Researcher: The target is a PadR family transcriptional regulator from Dactylosporangium, possibly just one domain of it: MTTDDPPALSTAGLHVLLALGDGPRHGYAIMQAVAAESAGTVQLGPTTLYRTLRTLHDAGLVSEIAHDDPAGDARRRYYQITDAGRRAAGAQLRRLQTLIDIARTKRLIHPGLA

The starting binder is a nanobody: QVQLVESGGGLAQAGGSLRLSCAASGRDFRILNMAWFRQPPGKEREFVAAGRWSDGSTYYADSVKGRFTISRDNAKNTVYLQMNSLKPEDTAVYYCAAYVLSLGRRIRASLYWGQGTQVTVSS

Predicted starting complex, target first:
């Protein structure tokens, strides 16, 4: 990791950004998507989720938006990934791909799964 | 298109058991993950259990660990949820979810949901 790269994301941060890759989601929808997409290996509770969202927001990687669908709960906040968020997630995923490539060379990953 | 069909819900007594099934059907697809969620009355849908298809690993919400067991039949593209030692707090609509790779000309991964099956546990 260099000083010119986007900062490293926590596991929770990366998964939140991935869950927002298809479009805006409110907090419970983010938690559901993270759990489903990670096959349960990442289960965010509300406290961890909103702390993670605050960290991502302060870093400019997500933004809050007003949602036009007020289905009786006008207090729901929707979150979306920003262009900076997409770049940060992409950078983190490239770092992980390098580690996966190394792990294959060292035989920590079986090659027969594809 | 992939369809998920849940079955096995119903009425149980506290301390009893139920077994849910979820079958995935469609053309030219491969399952990556399958999961169970539930929506208790008046609450948001919550995670229950999941299985990764590639290595068979399983993961559970704390509230169900030791009582519920997820399993699968790869040949039938089916996941099961064995629910033992049921409690009234387990009353919910149970939903199957699958993260699925479509194998057409473009390879795509998508999340699919079933319609849900009601589980009611009386004391």
């Amino acid at each position: 990791m260099t000083t010119d790269d986007p900062p490293a994301l926590s596991t929770a941060g990366l998964h939140v950004l991935l869950a927002l890759g298809d479009g805006p989601r409110h907090g419970y929808a983010i938690m559901q998507a993270v759990a489903a997409e990670s096959a349960g290996t990442v289960q965010l509770g509300p406290t961890t989720l909103y702390r993670t969202l605050r960290t991502l927001h302060d870093a400019g990687l997500v933004s809050e938006i007003a949602h036009d669908d007020p289905a009786g709960d006008a207090r729901r906040r929707y979150y979306q990934i920003t262009d900076a968020g997409r770049r940060a997630a992409g950078a983190q995923l490239r770092r992980l791909q390098t580690l996966i490539d190394i792990a294959r060379t060292k035989r920590l990953i079986h090659p027969g799964l594809a | 298109q992939v369809q998920l069909v849940e079955s096995g819900g119903g009425l149980a007594q506290a301390g009893g058991s139920l077994r849910l099934s979820c079958a995935a059907s469609g053309r030219d697809f491969r399952i990556l993950n399958m999961a169970w969620f539930r929506q208790p009355p008046g609450k948001e849908r919550e995670f229950v259990a999941a299985g990764r298809w590639s290595d068979g690993s399983t993961y559970y919400a704390d509230s169900v660990k030791g009582r519920f067991t997820i399993s699968r039949d790869n040949a039938k593209n089916t996941v099961y949820l064995q629910m033992n030692s049921l409690k009234p707090e387990d009353t919910a609509v149970y939903y199957c979810a699958a993260y699925v790779l479509s194998l057409g000309r473009r390879i795509r991964a998508s999340l699919y949901w079933g319609q849900g099956t009601q589980v009611t546990v009386s004391s």

How does it sit?

Modeller: Every structure and binding effect here comes from computation, not experiment. Numbering runs sequentially along each chain, without an antibody scheme.

The binder covers a target helix and the following loop. In its framework, F37 and R45 meet target Q32, F47 lies against target A35, G40 and Q43, and E44 forms a salt bridge with target R76. Its three CDR loops contact the target between A36 and T41. Each variant is compared with the best design so far, the template.

Researcher: Binder Y99, in CDR3, rests against target E37. Evaluate Y to L at position 99: better binder, worse binder, or equivalent?

Modeller: A far better binder by prediction, and it becomes the template. L99 still touches E37, while binder L111 gains contact with target A33 and binder Y60 loses its backbone hydrogen bond to target Q43. The smaller leucine may let CDR3 settle more comfortably against the helix.

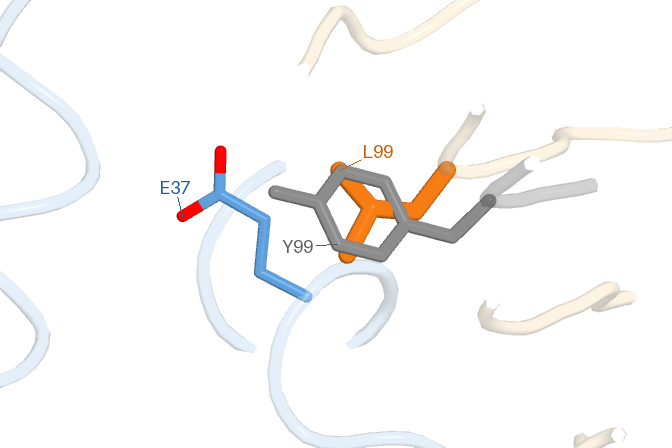
Y to L at position 99 beside target E37, with the old side chain gray, the new one orange and the target blue. In every panel, a dashed line is a polar contact in that particular model; some don't hold up in repeat predictions, and the text doesn't count them.

Researcher: L99 now lies against target E37. Which direction does affinity move with L to R at position 99?

Modeller: Sharply downward in the prediction, with no reliable pose. Arginine might seem a natural partner for glutamate, but this spot probably suits a compact, nonpolar side chain better than a long, charged one.

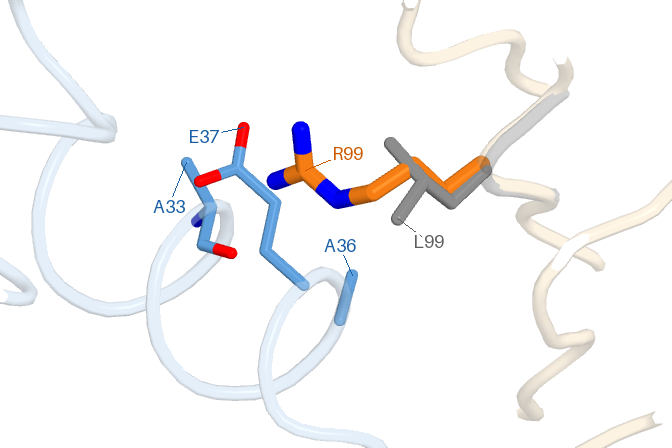
L to R at position 99, overlaid on the template's pose, with target A33, A36 and E37.

Researcher: Binder T58, in CDR2, has no consistent target contact. Give me a call on T to P at position 58: keep, cut, or indifferent?

Modeller: Cut; predicted binding worsens greatly, and the binder cannot be placed with confidence. Proline restricts the backbone and removes its amide hydrogen, which could distort the strand carrying the neighbouring contact residues.

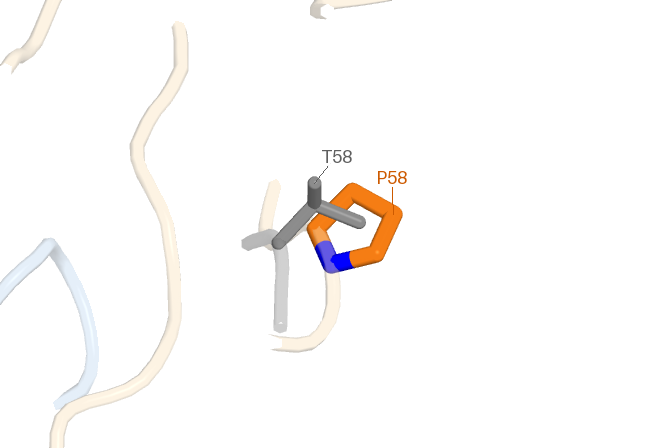
T to P at position 58, with no target residue near enough to draw.

Researcher: Binder A50, in CDR2, touches target A39. Is A to S at position 50 better, worse, or equivalent?

Modeller: Worse, as modelled. Serine keeps the contact and adds a hydrogen bond to the A39 backbone. However, binder N33 loses its hydrogen bonds to the backbone of target A36 and E37, and binder F37 leaves target Q32. Accommodating the hydroxyl may shift the surrounding interface.

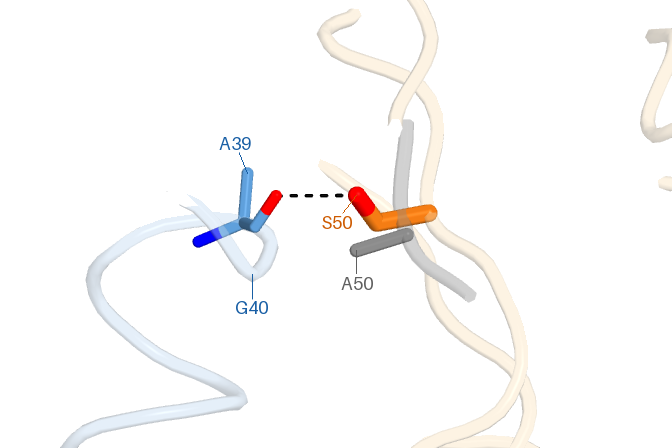
A to S at position 50, with target A39 and G40.

Researcher: In this template, CDR2's R52 only grazes target S38, A39 and T41. Where does affinity go with R to N at position 52?

Modeller: Downward, by prediction. Asparagine retains just a faint contact with A39. Arginine's reach may matter, though such light contacts explain little.

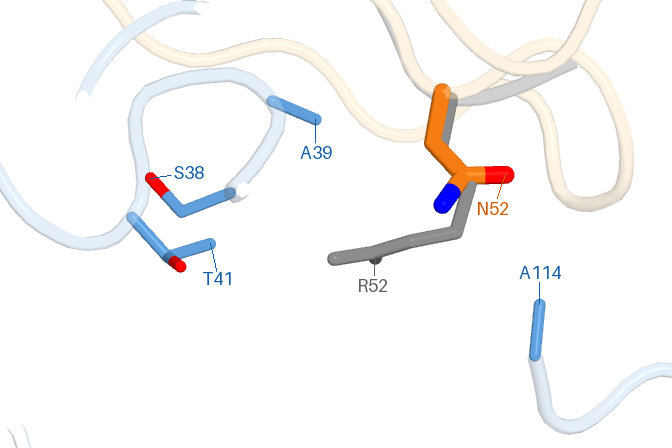
R to N at position 52, with target S38, A39, T41 and A114.

Researcher: Binder N33, in CDR1, hydrogen-bonds to the backbone of target A36 and E37 and touches A39. Keep, cut, or indifferent on N to Q at position 33?

Modeller: Cut; computed binding is far worse, and no dependable pose emerges. Glutamine offers the same amide one carbon farther out, so the fit probably depends on asparagine's exact length.

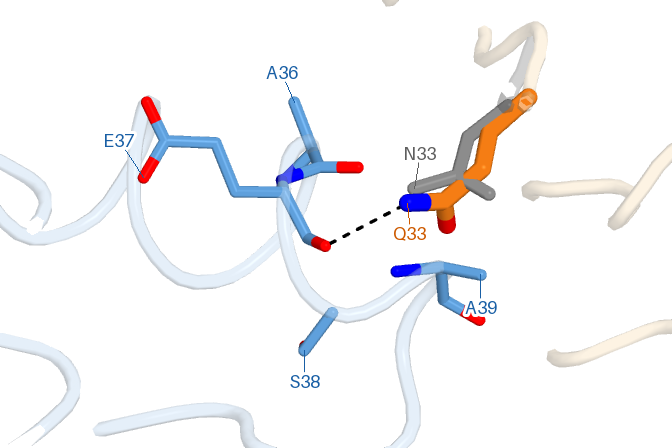
N to Q at position 33, with target A36, E37, S38 and A39.

Researcher: Binder Y59, in CDR2, lies against target G40 and T41. How do you evaluate Y to H at position 59?

Modeller: A better binder in the prediction, so the template now carries H59 with L99. Histidine keeps both contacts and adds a hydrogen bond to the backbone of target A39, while binder Y60 regains its backbone bond to target Q43. Loops often expose backbone groups, and histidine seems well placed to satisfy one.

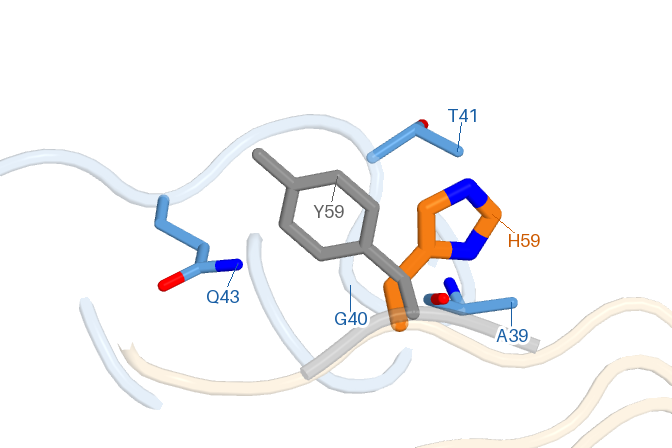
Y to H at position 59, with target A39, G40, T41 and Q43.

Researcher: With H59 bonded to target A39 and touching G40 and T41, which way does H to V at position 59 move affinity?

Modeller: Downward, as computed. Valine touches only G40. The salt bridge from binder E44 to target R76 disappears, as does the bond from binder Y60 to target Q43. A likely cause is that valine's side chain cannot hydrogen-bond to the loop.

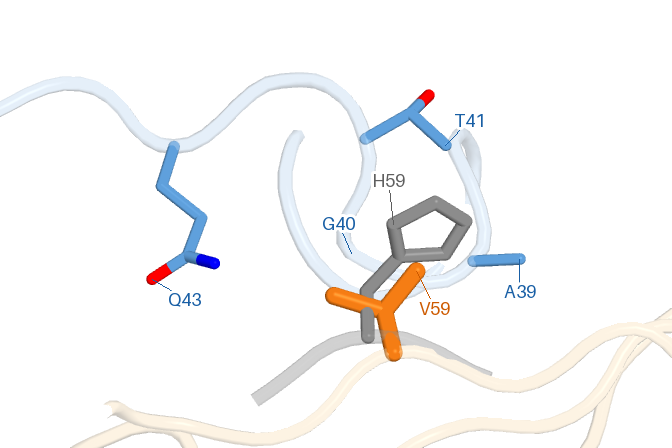
H to V at position 59, with target A39, G40, T41 and Q43.

Researcher: Binder N33 still bonds to the target backbone at A36 and E37. What is your call on N to Y at position 33?

Modeller: Cut; expected binding falls steeply, leaving no trustworthy pose. The aromatic ring is probably too bulky here and cannot reproduce the short amide's bonds.

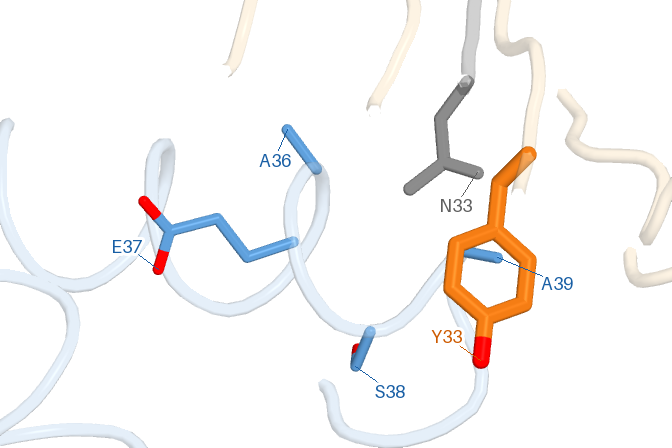
N to Y at position 33, with target A36, E37, S38 and A39.

Researcher: Binder L111, in CDR3, rests on target A33 and A36. Evaluate L to I at position 111: better, worse, or equivalent?

Modeller: Equivalent by prediction, so the template keeps leucine. Isoleucine holds both contacts and reaches target E37, and binder R45 gains a hydrogen bond to target Q32. Either nonpolar side chain seems to cover the alanines adequately, and the added contacts bring no clear benefit.

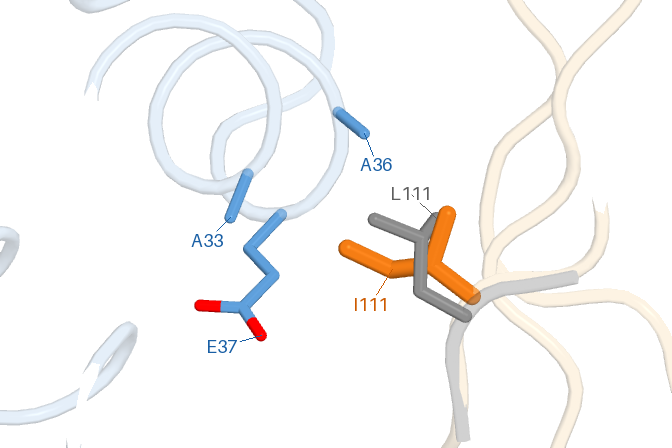
L to I at position 111, with target A33, A36 and E37.

Researcher: Binder I107, also in CDR3, makes no lasting target contact. Which direction does affinity take with I to P at position 107?

Modeller: Nowhere; predicted affinity stays about level, and I107 remains. Proline makes no lasting contact either, and this part of the loop apparently tolerates its rigidity.

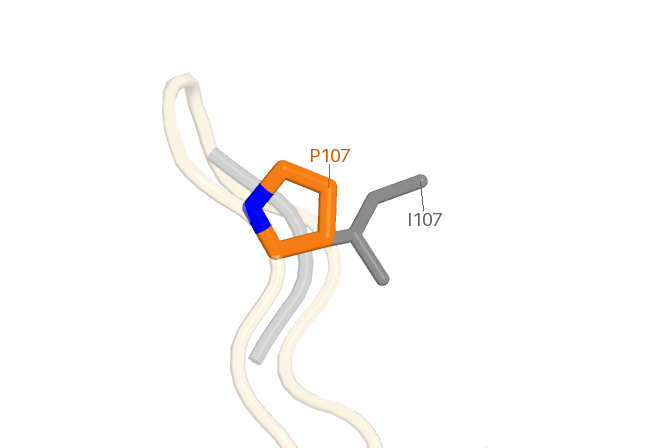
I to P at position 107, with no target residue near enough to draw.

Researcher: Binder D28, in CDR1, has no regular partner on the target. Keep, cut, or indifferent on D to T at position 28?

Modeller: Indifferent; modelled binding is essentially flat, so the swap is not carried forward. Threonine finds no partner either, which probably explains it, although binder R45 gains a hydrogen bond to target Q32.

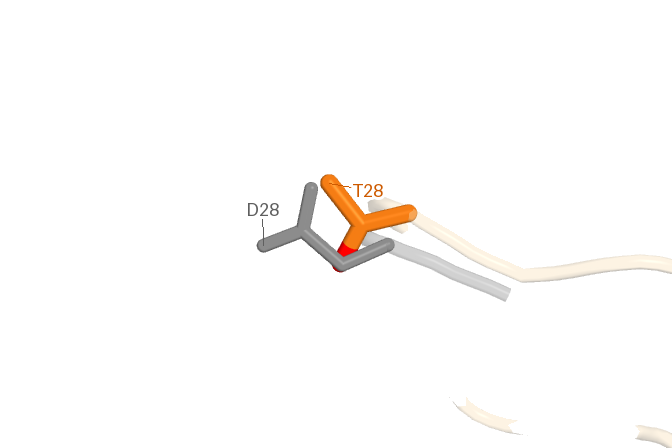
D to T at position 28, with no target residue close enough to show.

Researcher: Binder H59 bonds to the backbone of target A39 and touches G40 and T41. Is H to S at position 59 better, worse, or equivalent?

Modeller: Equivalent, as predicted, and H59 stays. Serine gives up T41 but keeps the G40 contact and the A39 bond. Histidine and serine both make that bond, whereas tyrosine and valine do not, suggesting that it matters more than size.

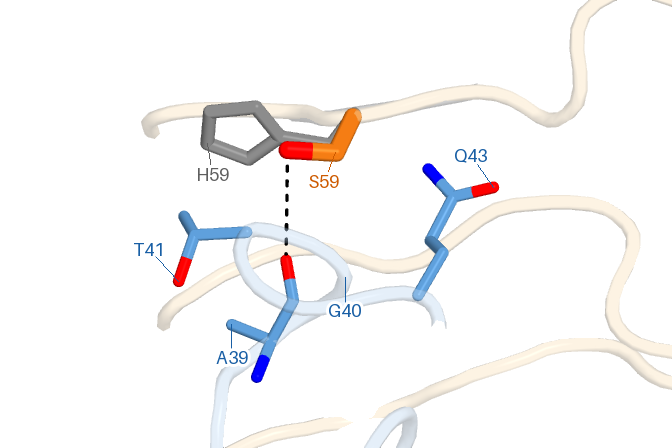
H to S at position 59, with target A39, G40, T41 and Q43.

Researcher: In the current template, binder R52 sits against target A39. Where does affinity move with R to P at position 52?

Modeller: Far downward in the prediction, without a credible pose. Proline removes the long side chain and may also bend CDR2 out of shape.

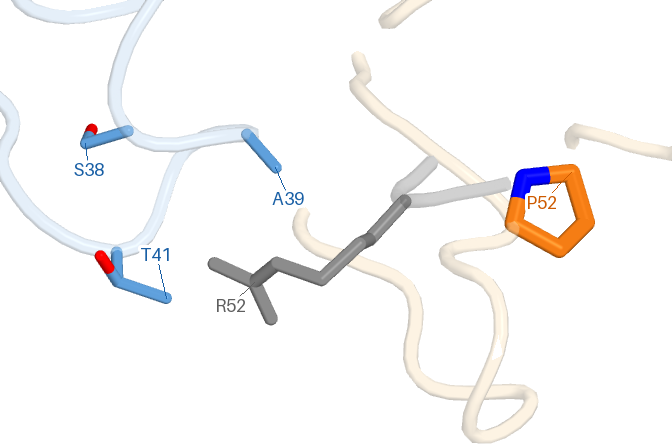
R to P at position 52, overlaid on the template's pose, with target S38, A39 and T41.

Researcher: Binder N33 touches target A39 and bonds to the backbone of A36 and E37. Give me a call on N to M at position 33.

Modeller: Cut; predicted binding is much weaker. Methionine lies against A36 and A39 but makes neither hydrogen bond, and binder Y60 loses its bond to target Q43. Nonpolar contact apparently cannot replace a precisely placed amide.

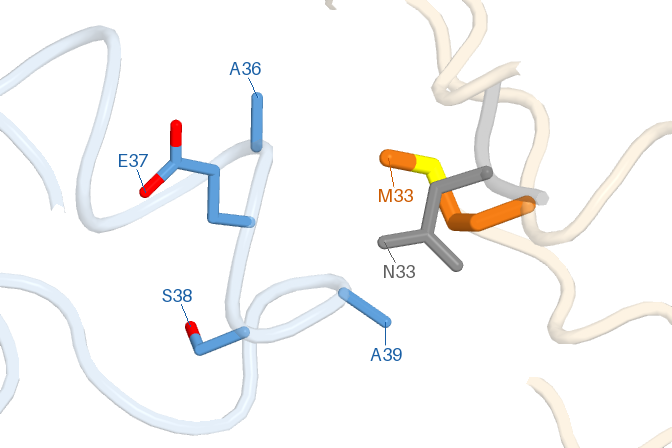
N to M at position 33, with target A36, E37, S38 and A39.

Researcher: Now that the template has H59, and its R52 rests on target A39, evaluate R to N at position 52 again.

Modeller: A far worse binder, as computed. Asparagine only brushes A39. The swap hurts in both templates, more so where arginine makes firmer contact, which suggests that the shorter side chain lacks the reach.

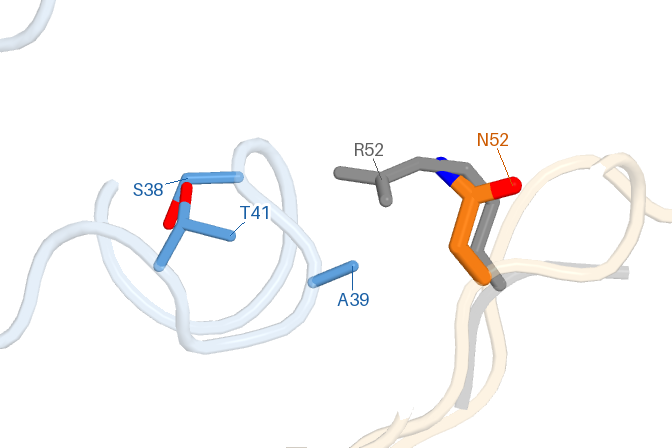
R to N at position 52, with target S38, A39 and T41.

Researcher: Binder S54, in CDR2, has no persistent target contact. Which way does affinity go with S to R at position 54?

Modeller: Nowhere; modelled affinity roughly stays put, and the template keeps serine. Arginine just skims target A114, at the chain's end, probably too lightly to matter.

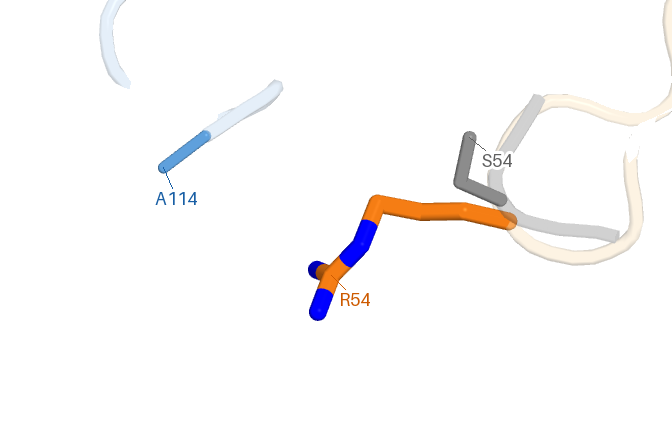
S to R at position 54, with target A114.

Researcher: Binder A50 lies against target A39. Keep, cut, or indifferent on A to M at position 50?

Modeller: Cut; expected binding worsens greatly, and no convincing pose appears. Together with the serine variant, this suggests room for little more than alanine's methyl group.

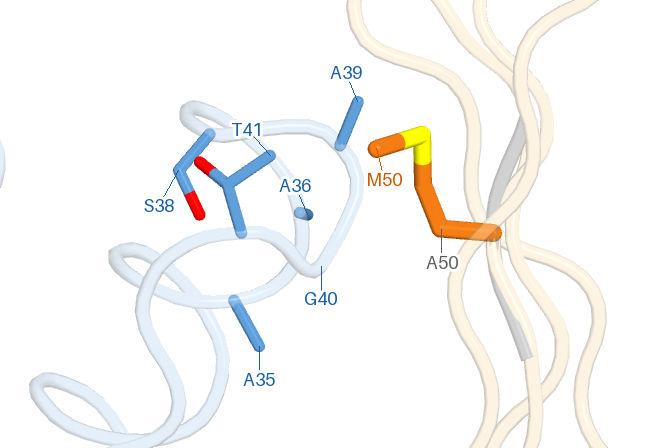
A to M at position 50, overlaid on the template's pose, with target A35, A36 and S38 through T41.

Researcher: Which design comes out best overall?

Modeller: The one with Y to L at position 99 and Y to H at position 59. It is predicted to bind far better than the start, with moderate confidence in the modelled interface. Its sequence is: QVQLVESGGGLAQAGGSLRLSCAASGRDFRILNMAWFRQPPGKEREFVAAGRWSDGSTHYADSVKGRFTISRDNAKNTVYLQMNSLKPEDTAVYYCAALVLSLGRRIRASLYWGQGTQVTVSS

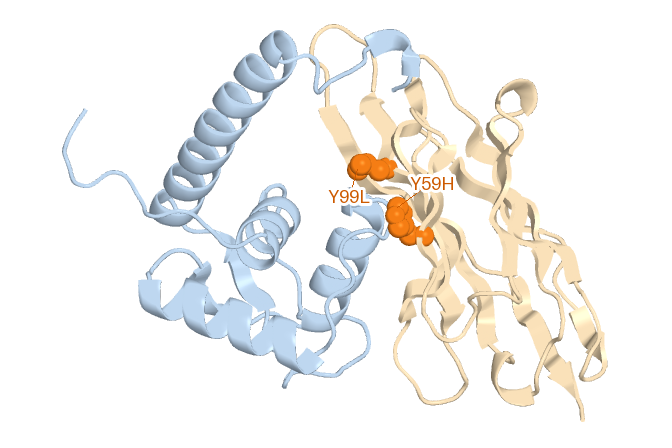
The whole final complex, target pale blue and binder pale orange, with the changed side chains L99 and H59 as orange spheres.

Researcher: What does this target want from a binder?

Modeller: The predictions favor a close fit around target A36 through T41, with hydrogen bonds to the backbone where helix turns into loop. On the binder, that means asparagine at 33, a hydrogen-bonding histidine or serine at 59, a small alanine at 50 and a long arginine at 52. Against the helix, they favor leucine at 99 and leucine or isoleucine at 111. Framework residues F37, E44, R45, F47, Y60 and W113 complete the interface, though no variant tests them.

The predictions argue against larger side chains at 33 and 50, arginine at 99, valine at 59, asparagine at 52, and proline at 52 or 58. The peripheral swaps at 28, 54 and 107 make little difference. They favor adding a hydrogen bond to the target's loop only while binder N33 keeps its own bonds to the helix.